The target is a DUF5333 domain-containing protein from Methyloceanibacter.

Target sequence: MRLEARHFGLWGLLVAGAGLMGTQADAAISLAVALKNYYAEYEIVQQCARRSQLTVEDVETAGTAMAAIEKYYFGRDDGLNKAHLKNQAIADKNYSFKILERSGESGFRPYCQMSLNELLRKATEVGTPASTQ

Starting binder sequence: MAKSREEAEEELYSFLVSVAREVVETGNEDLIERKVREFKKRNPDLPSLAKSGRFMKFAIRLIIQELKKKQ

Structure prediction before any mutation:
């Protein structure tokens, strides 16, 4: 309980408090798990493009966002194992698509958009040097 | 203990359907957040993306839409 007054986690350290992801969840999640989750969103975007639910341009935009996110996480821990995390992310993506396929076909496109948007949101949060904006 | 991936997938799907049915029956969408939170606590070993609260809530709402179409 202890140090939550610092609510420093995602939010107290200028990490860009995303909406109250809940209590200490981000502080308890390792950097490796967090980065793996963003790799999984990127895998989803790529699969969505293969299914014609997103465009090649969307994949390129997501790739730029993913690169910024990657830089942020490796800047915190340069010992993260990129290849291992990407492999785990592929497995996570496959699992999510299996559930989604059973939940309703009309959900593919909204889910694809949700994954793209989450990458864009995080990239903005970590300070994408998007120029003069 | 170590369930197969297929068993874990089925358990998650069954949970999502059960929540969706309860929402359709009661009209109370507020229970989604609580039920998802409780399920995550009970199932800490699920793959992290699949157990994401955002994903589960999205899937539940999608199933609600599908159930309403079939009624």

All structures and binding effects described here are computed, and none has been measured.

## Four positions at once

Say we engineer E10Y, L49K, A50L and F55T into the starting binder, our first reference. Is a gain or a loss in binding predicted? A large loss. The variant cannot be placed reliably on the target. The original residues touch the target's Arg102, Asp92, Tyr95 and Ile99, among others, but no single substitution can be blamed.

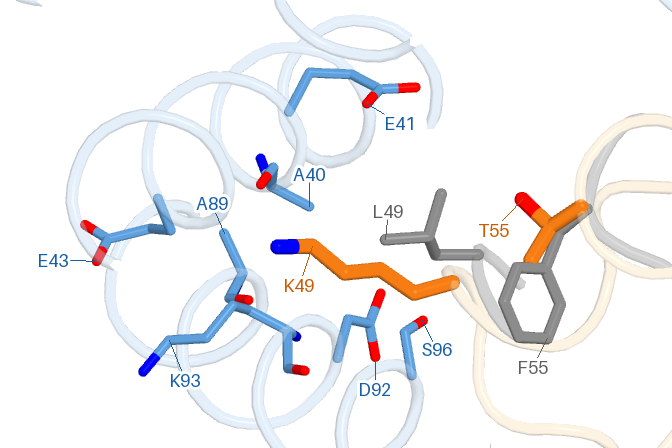
L49K and F55T overlaid on the earlier pose near the target's Glu41, Asp92 and Ser96, with old side chains gray, new ones orange and target residues blue. Only one of the repeated predictions is pictured each time, with dashes for its possible hydrogen bonds; the text follows the consensus of the predictions, so the two can differ.

## Alanine in the loop

What happens to predicted binding with L49A alone? It stays about level. The binder's Leu49 rests against the target's Asp92, while alanine makes no lasting contact, so that touch seems dispensable. We keep leucine.

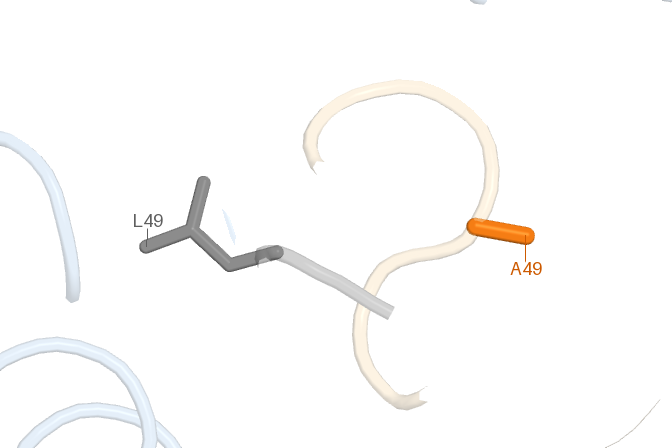
L49A, with the old binder overlaid on the new pose and no target residue close enough to draw.

## Glutamine at 63

Is I63Q a stronger or weaker predicted binder than the reference? Neither. Both side chains lie against the target's small, polar Ser103, which apparently accepts either chemistry. Isoleucine stays.

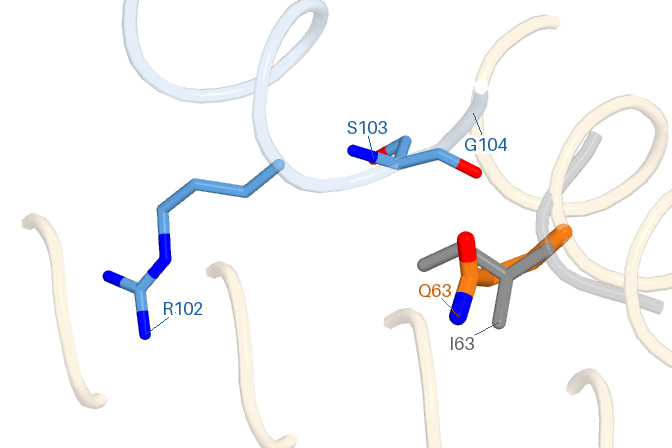
I63Q beside the target's Arg102, Ser103 and Gly104.

## A charge at 55

Say we introduce F55E. What change in binding is expected? No real change. The binder's Phe55, in helix 3, nestles against the target's Ser96, Ile99 and Tyr111. Glutamate loses Ile99 but hydrogen-bonds to the other two and forms a salt bridge with the target's Lys93, plausibly making up for the ring. We keep phenylalanine.

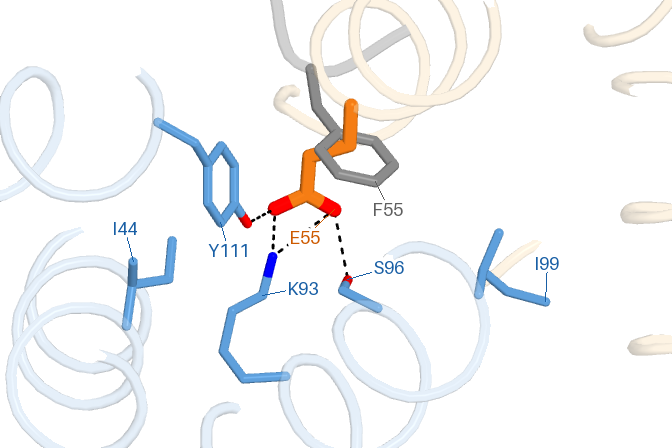
F55E among the target's Lys93, Ser96, Ile99 and Tyr111.

## An isomer at 12

What does L12I do to modelled binding? Very little. This helix 1 side chain shifts from the target's Ile99 to Tyr95, trading one hydrophobic contact for another. The reference is unchanged.

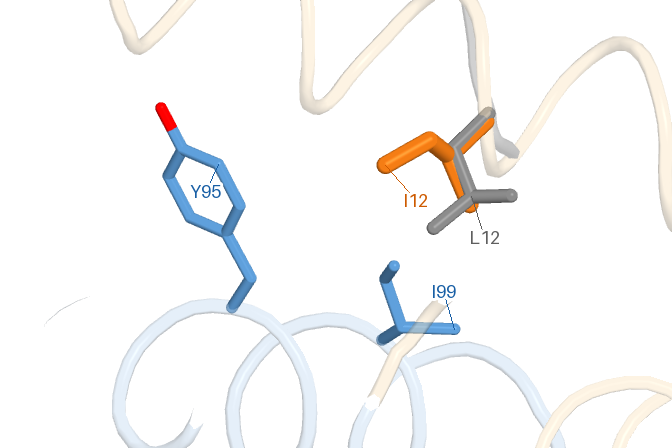
L12I near the target's Tyr95 and Ile99, with the old binder overlaid on the new pose.

## Valine at 62

Is L62V predicted to bind more strongly or more weakly? More strongly. Valine keeps leucine's contacts with the target's Ser103 and Gly107 and adds Gly104. A shorter side chain may let helix 3 settle closer to these small residues. This design becomes the reference.

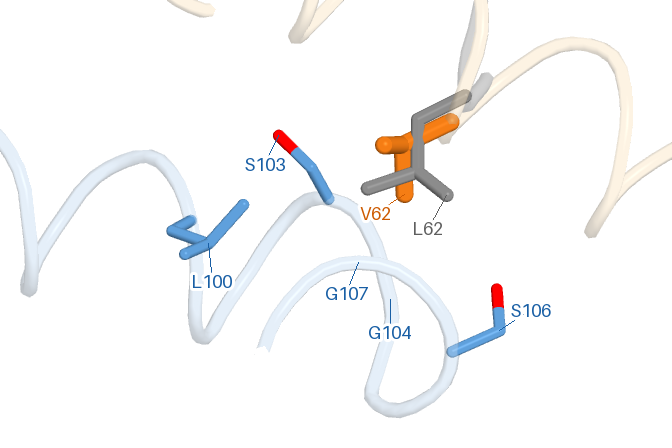
L62V facing the target's Ser103, Gly104 and Gly107.

## Glutamine at 13

Say we make Y13Q. Do the predictions show a gain or a loss? A loss. The binder's Tyr13 lies against the target's Arg102 and hydrogen-bonds to its backbone. Glutamine only grazes that area, and the salt bridge from the binder's Glu10 to Arg102 also disappears. Tyrosine stays.

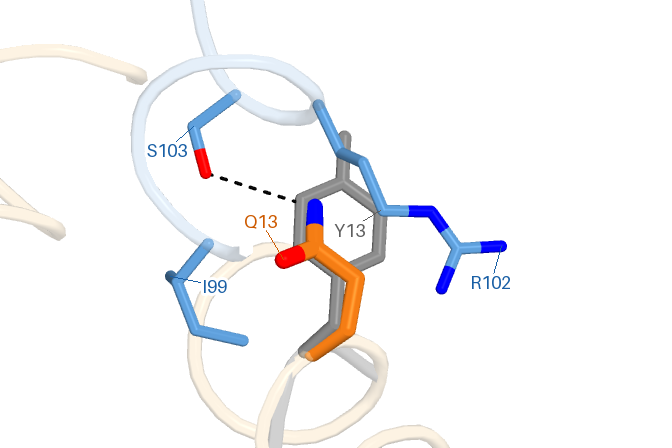
Y13Q near the target's Ile99, Arg102 and Ser103, with the old binder overlaid on the new pose.

## Phenylalanine at 13

What happens to binding with Y13F? It likely stays put. Phenylalanine gives up the hydrogen bond but still covers the target's Arg102. Together with the glutamine result, this suggests that the ring matters more than the hydroxyl. The reference keeps tyrosine.

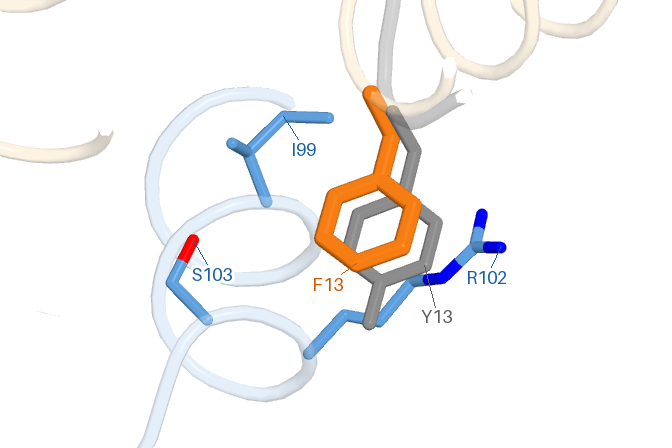
Y13F alongside the target's Ile99, Arg102 and Ser103.

## Leucine at 10

Is E10L a stronger or weaker predicted binder? Weaker. The binder's Glu10 pairs with the target's positively charged Arg102, which leucine hardly reaches. Losing the salt bridge probably explains the drop, and we keep glutamate.

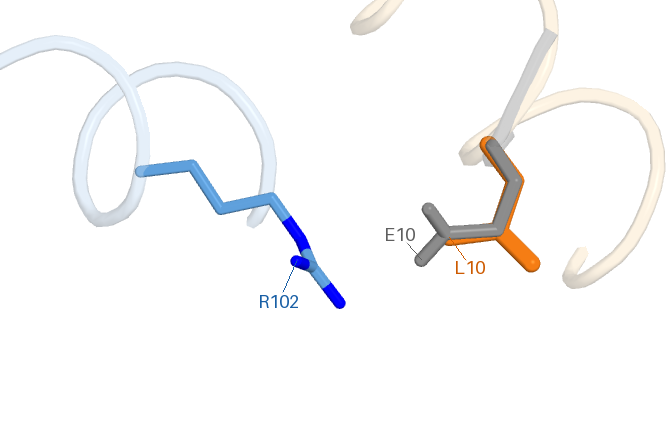
E10L next to the target's Arg102.

## Isoleucine at 66

Say we put E66I into helix 3. How does computed binding respond? It falls sharply, leaving no trustworthy binding arrangement. In the reference, Glu66 touches the target's Gly104 and hydrogen-bonds to Ser106. Isoleucine's side chain cannot form that bond, which may be part of the reason. Glutamate stays.

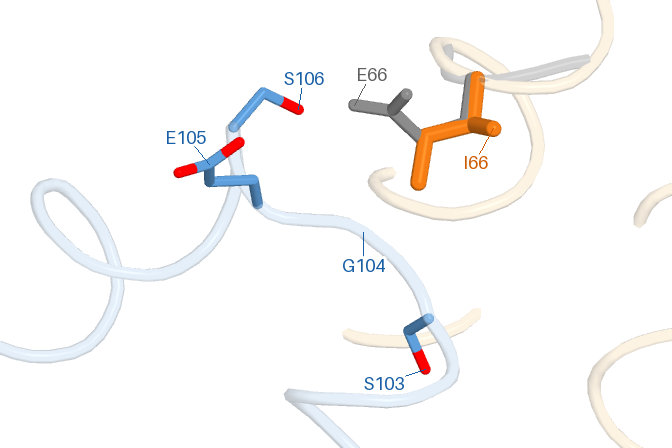
E66I overlaid on the earlier pose near the target's Gly104 and Ser106.

## Changes across the binder

What happens to predicted binding when L12Q, S48Q, A59V and Q65K come together? It goes up. The binder's Gln12 hydrogen-bonds to the target's Tyr95 while still touching Ile99, and Val59 reaches Ile99 too. Gln48 trades serine's hydrogen bonds to the target's Lys36 and Asp92 for contact with Val33. Lys65, like the glutamine before it, only brushes the target's Ser106. The credit cannot be divided, and all four enter the reference.

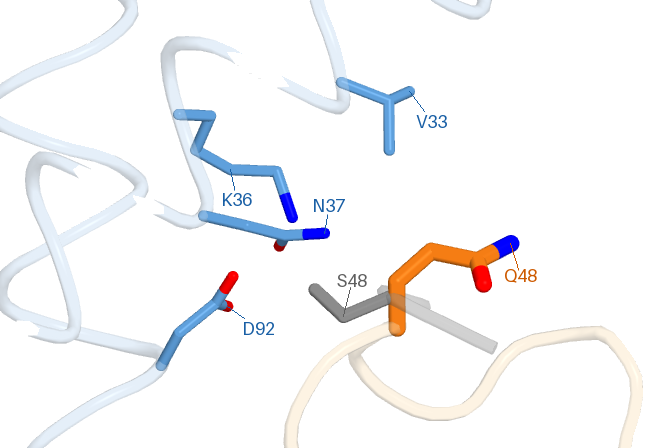
S48Q near the target's Val33, Lys36, Asn37 and Asp92.

## Asparagine in the loop

Is K51N expected to be stronger or weaker than the reference? Stronger. Neither side chain holds a contact with the target, so direct interactions do not explain it. A backbone hydrogen bond appears between the binder's Glu9 and the target's Tyr95, hinting at an indirect effect. We carry K51N forward.

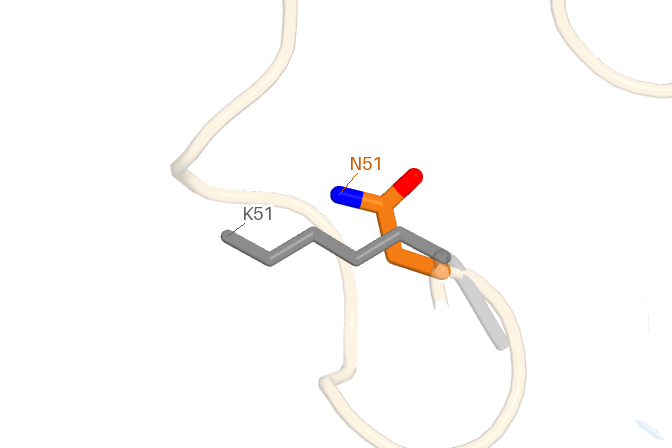
K51N, with no target residue close enough to draw.

## Methionine at 8

Say we add A8M. Is any gain or loss predicted? No real change. Methionine keeps alanine's backbone hydrogen bond to the target's Tyr95 and also leans on that residue, but contacts from the binder's Arg5, Gln12 and Leu49 drop away, perhaps cancelling the benefit. Alanine stays.

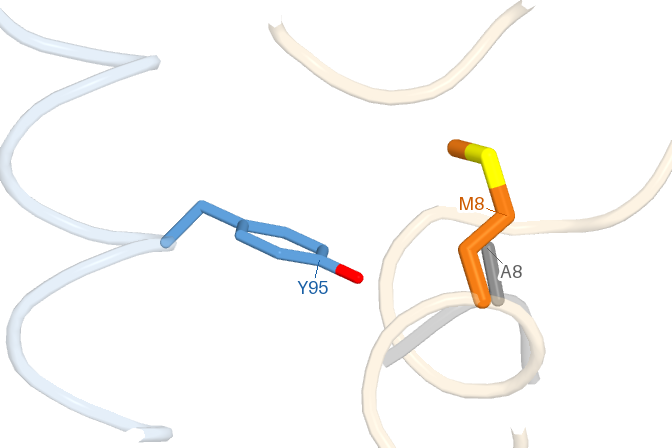
A8M beside the target's Tyr95.

## Tyrosine at 5

What happens to binding in the R5Y variant? It likely holds steady. Tyrosine rests on the target's Tyr95 as arginine does, while the binder's Glu9 loses its salt bridge to the target's Lys98. We keep arginine.

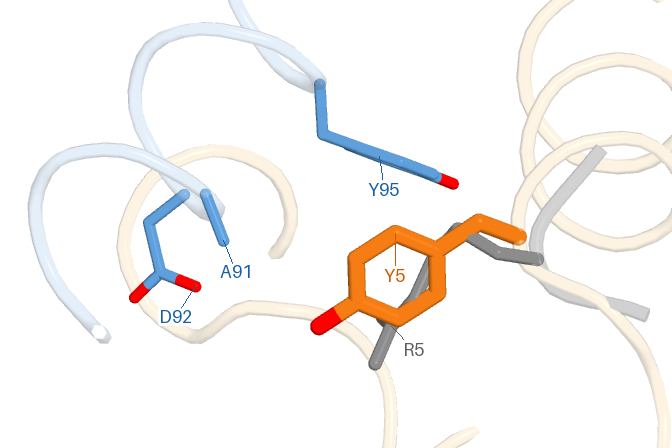
R5Y near the target's Ala91, Asp92 and Tyr95.

## Histidine at 54

Is R54H a stronger or weaker binder in the predictions? Weaker. Histidine preserves contact with the target's Met114 but loses arginine's salt bridge to Glu41. Shorter and mostly uncharged, it seems a poorer partner for that acid. Arginine stays.

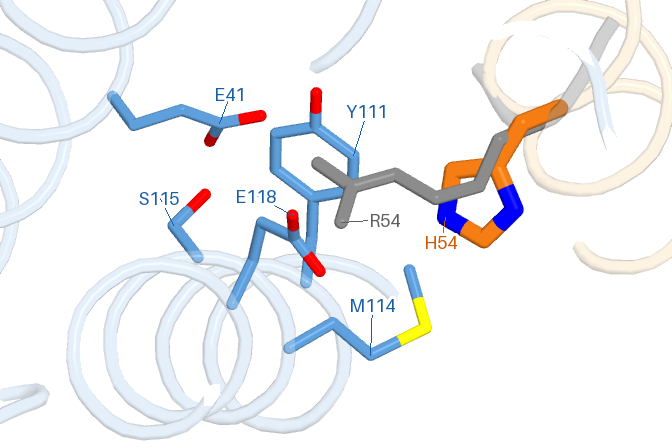
R54H among the target's Glu41, Met114 and Glu118.

## Helices 1 and 3 together

Say we combine E9L, Y13W, L16W and F58M. Is the predicted result a gain or a loss? A large loss. The binder's Phe58 spans the target's Leu100, Gly107, Pro110, Tyr111 and Met114, whereas methionine retains only Met114. Leu9 and both tryptophans find contacts, but hydrogen bonds to the target's Tyr95 and Arg102 vanish, as do salt bridges to Lys98 and Glu41. The causes cannot be separated, and none of these substitutions is kept.

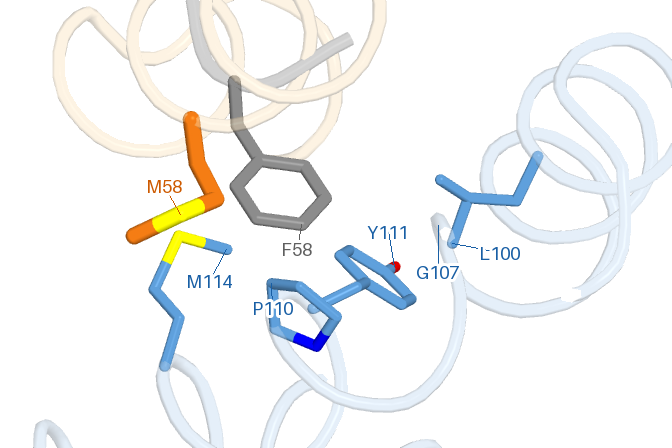
F58M against the target's Leu100, Gly107, Pro110, Tyr111 and Met114.

## Tyrosine at 9

What does E9Y do to expected binding? It leaves it about the same. Glutamate's backbone hydrogen bond to the target's Tyr95 and salt bridge to Lys98 give way to ring contacts with both, plus Ile99. The exchange looks even, and glutamate stays.

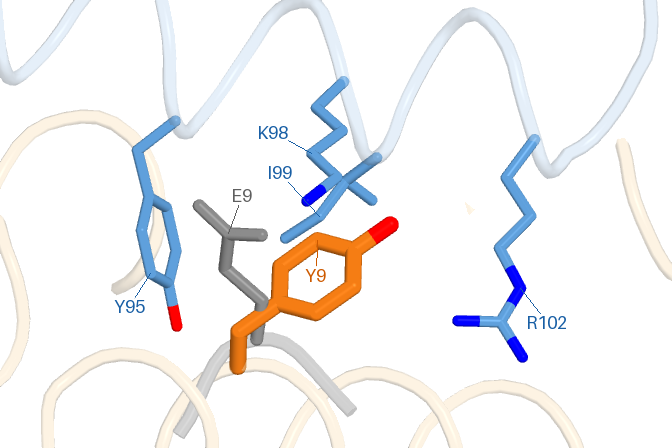
E9Y beside the target's Tyr95, Lys98 and Ile99.

## Lysine in the loop

On its own, does L49K make a stronger or weaker predicted binder? Weaker. The binder's Leu49 now sits against the target's Ile44. Lysine instead forms a salt bridge with the target's Glu41, and the binder's Glu9, Gln12 and Phe58 each lose a contact. Since alanine was tolerated earlier, the trouble may be that lysine disturbs the fit. Leucine stays.

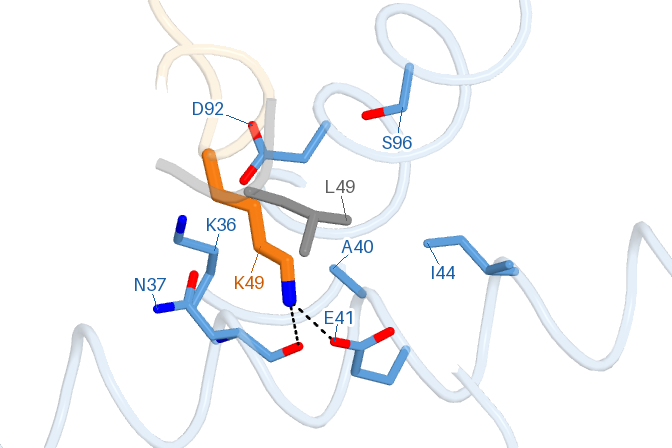
L49K near the target's Glu41, Ile44 and Asp92.

## Valine at 55

Say we make F55V. What change in binding is modelled? A large loss. Valine touches only the target's Tyr111, leaving Ser96 and Ile99, and several helix 1 contacts also go. It apparently offers neither phenylalanine's reach nor glutamate's compensating polar bonds. We keep phenylalanine.

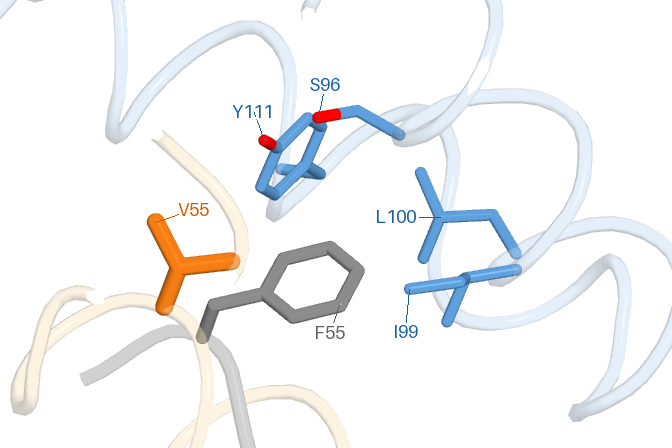
F55V among the target's Ser96, Ile99, Leu100 and Tyr111.

## What this target wants

The best design carries L12Q, S48Q, K51N, A59V, L62V and Q65K, and is predicted to bind far better than the starting binder.

Final binder sequence: MAKSREEAEEEQYSFLVSVAREVVETGNEDLIERKVREFKKRNPDLPQLANSGRFMKFVIRVIIKELKKKQ

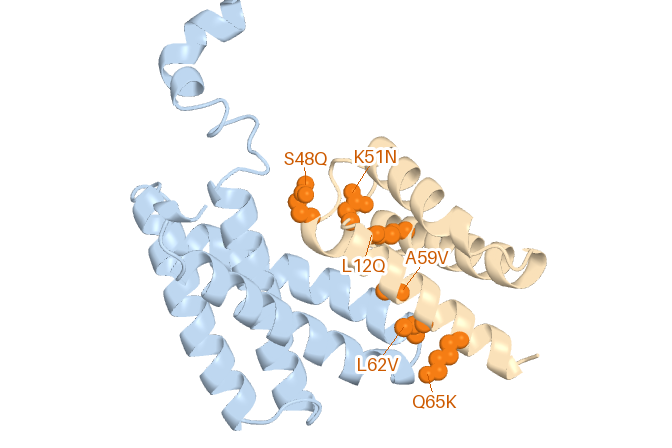
The final complex, with the target pale blue, the binder pale orange and side chains that differ from the start as orange spheres.

On the binder's helix 3, the predictions favor a long side chain at 55, either phenylalanine to cover the target's Ile99 and Tyr111 or glutamate to bond with nearby polar groups. They favor compact valine at 62, facing the target's Ser103 and Gly107, arginine at 54 for its Glu41, and glutamate at 66 for its Ser106. The binder's Phe58 makes broad contact, though it is never tested alone.

On helix 1, they favor an aromatic ring at 13 and glutamate at 10, both engaging the target's Arg102. Binder positions 5, 8, 9 and 12, around the target's Tyr95, tolerate some variety. Asparagine is preferred to lysine at 51 in the loop, for unclear reasons.

The predictions argue against valine at binder position 55, lysine at 49, glutamine at 13, histidine at 54, and replacing Glu10 or Glu66 with an aliphatic side chain.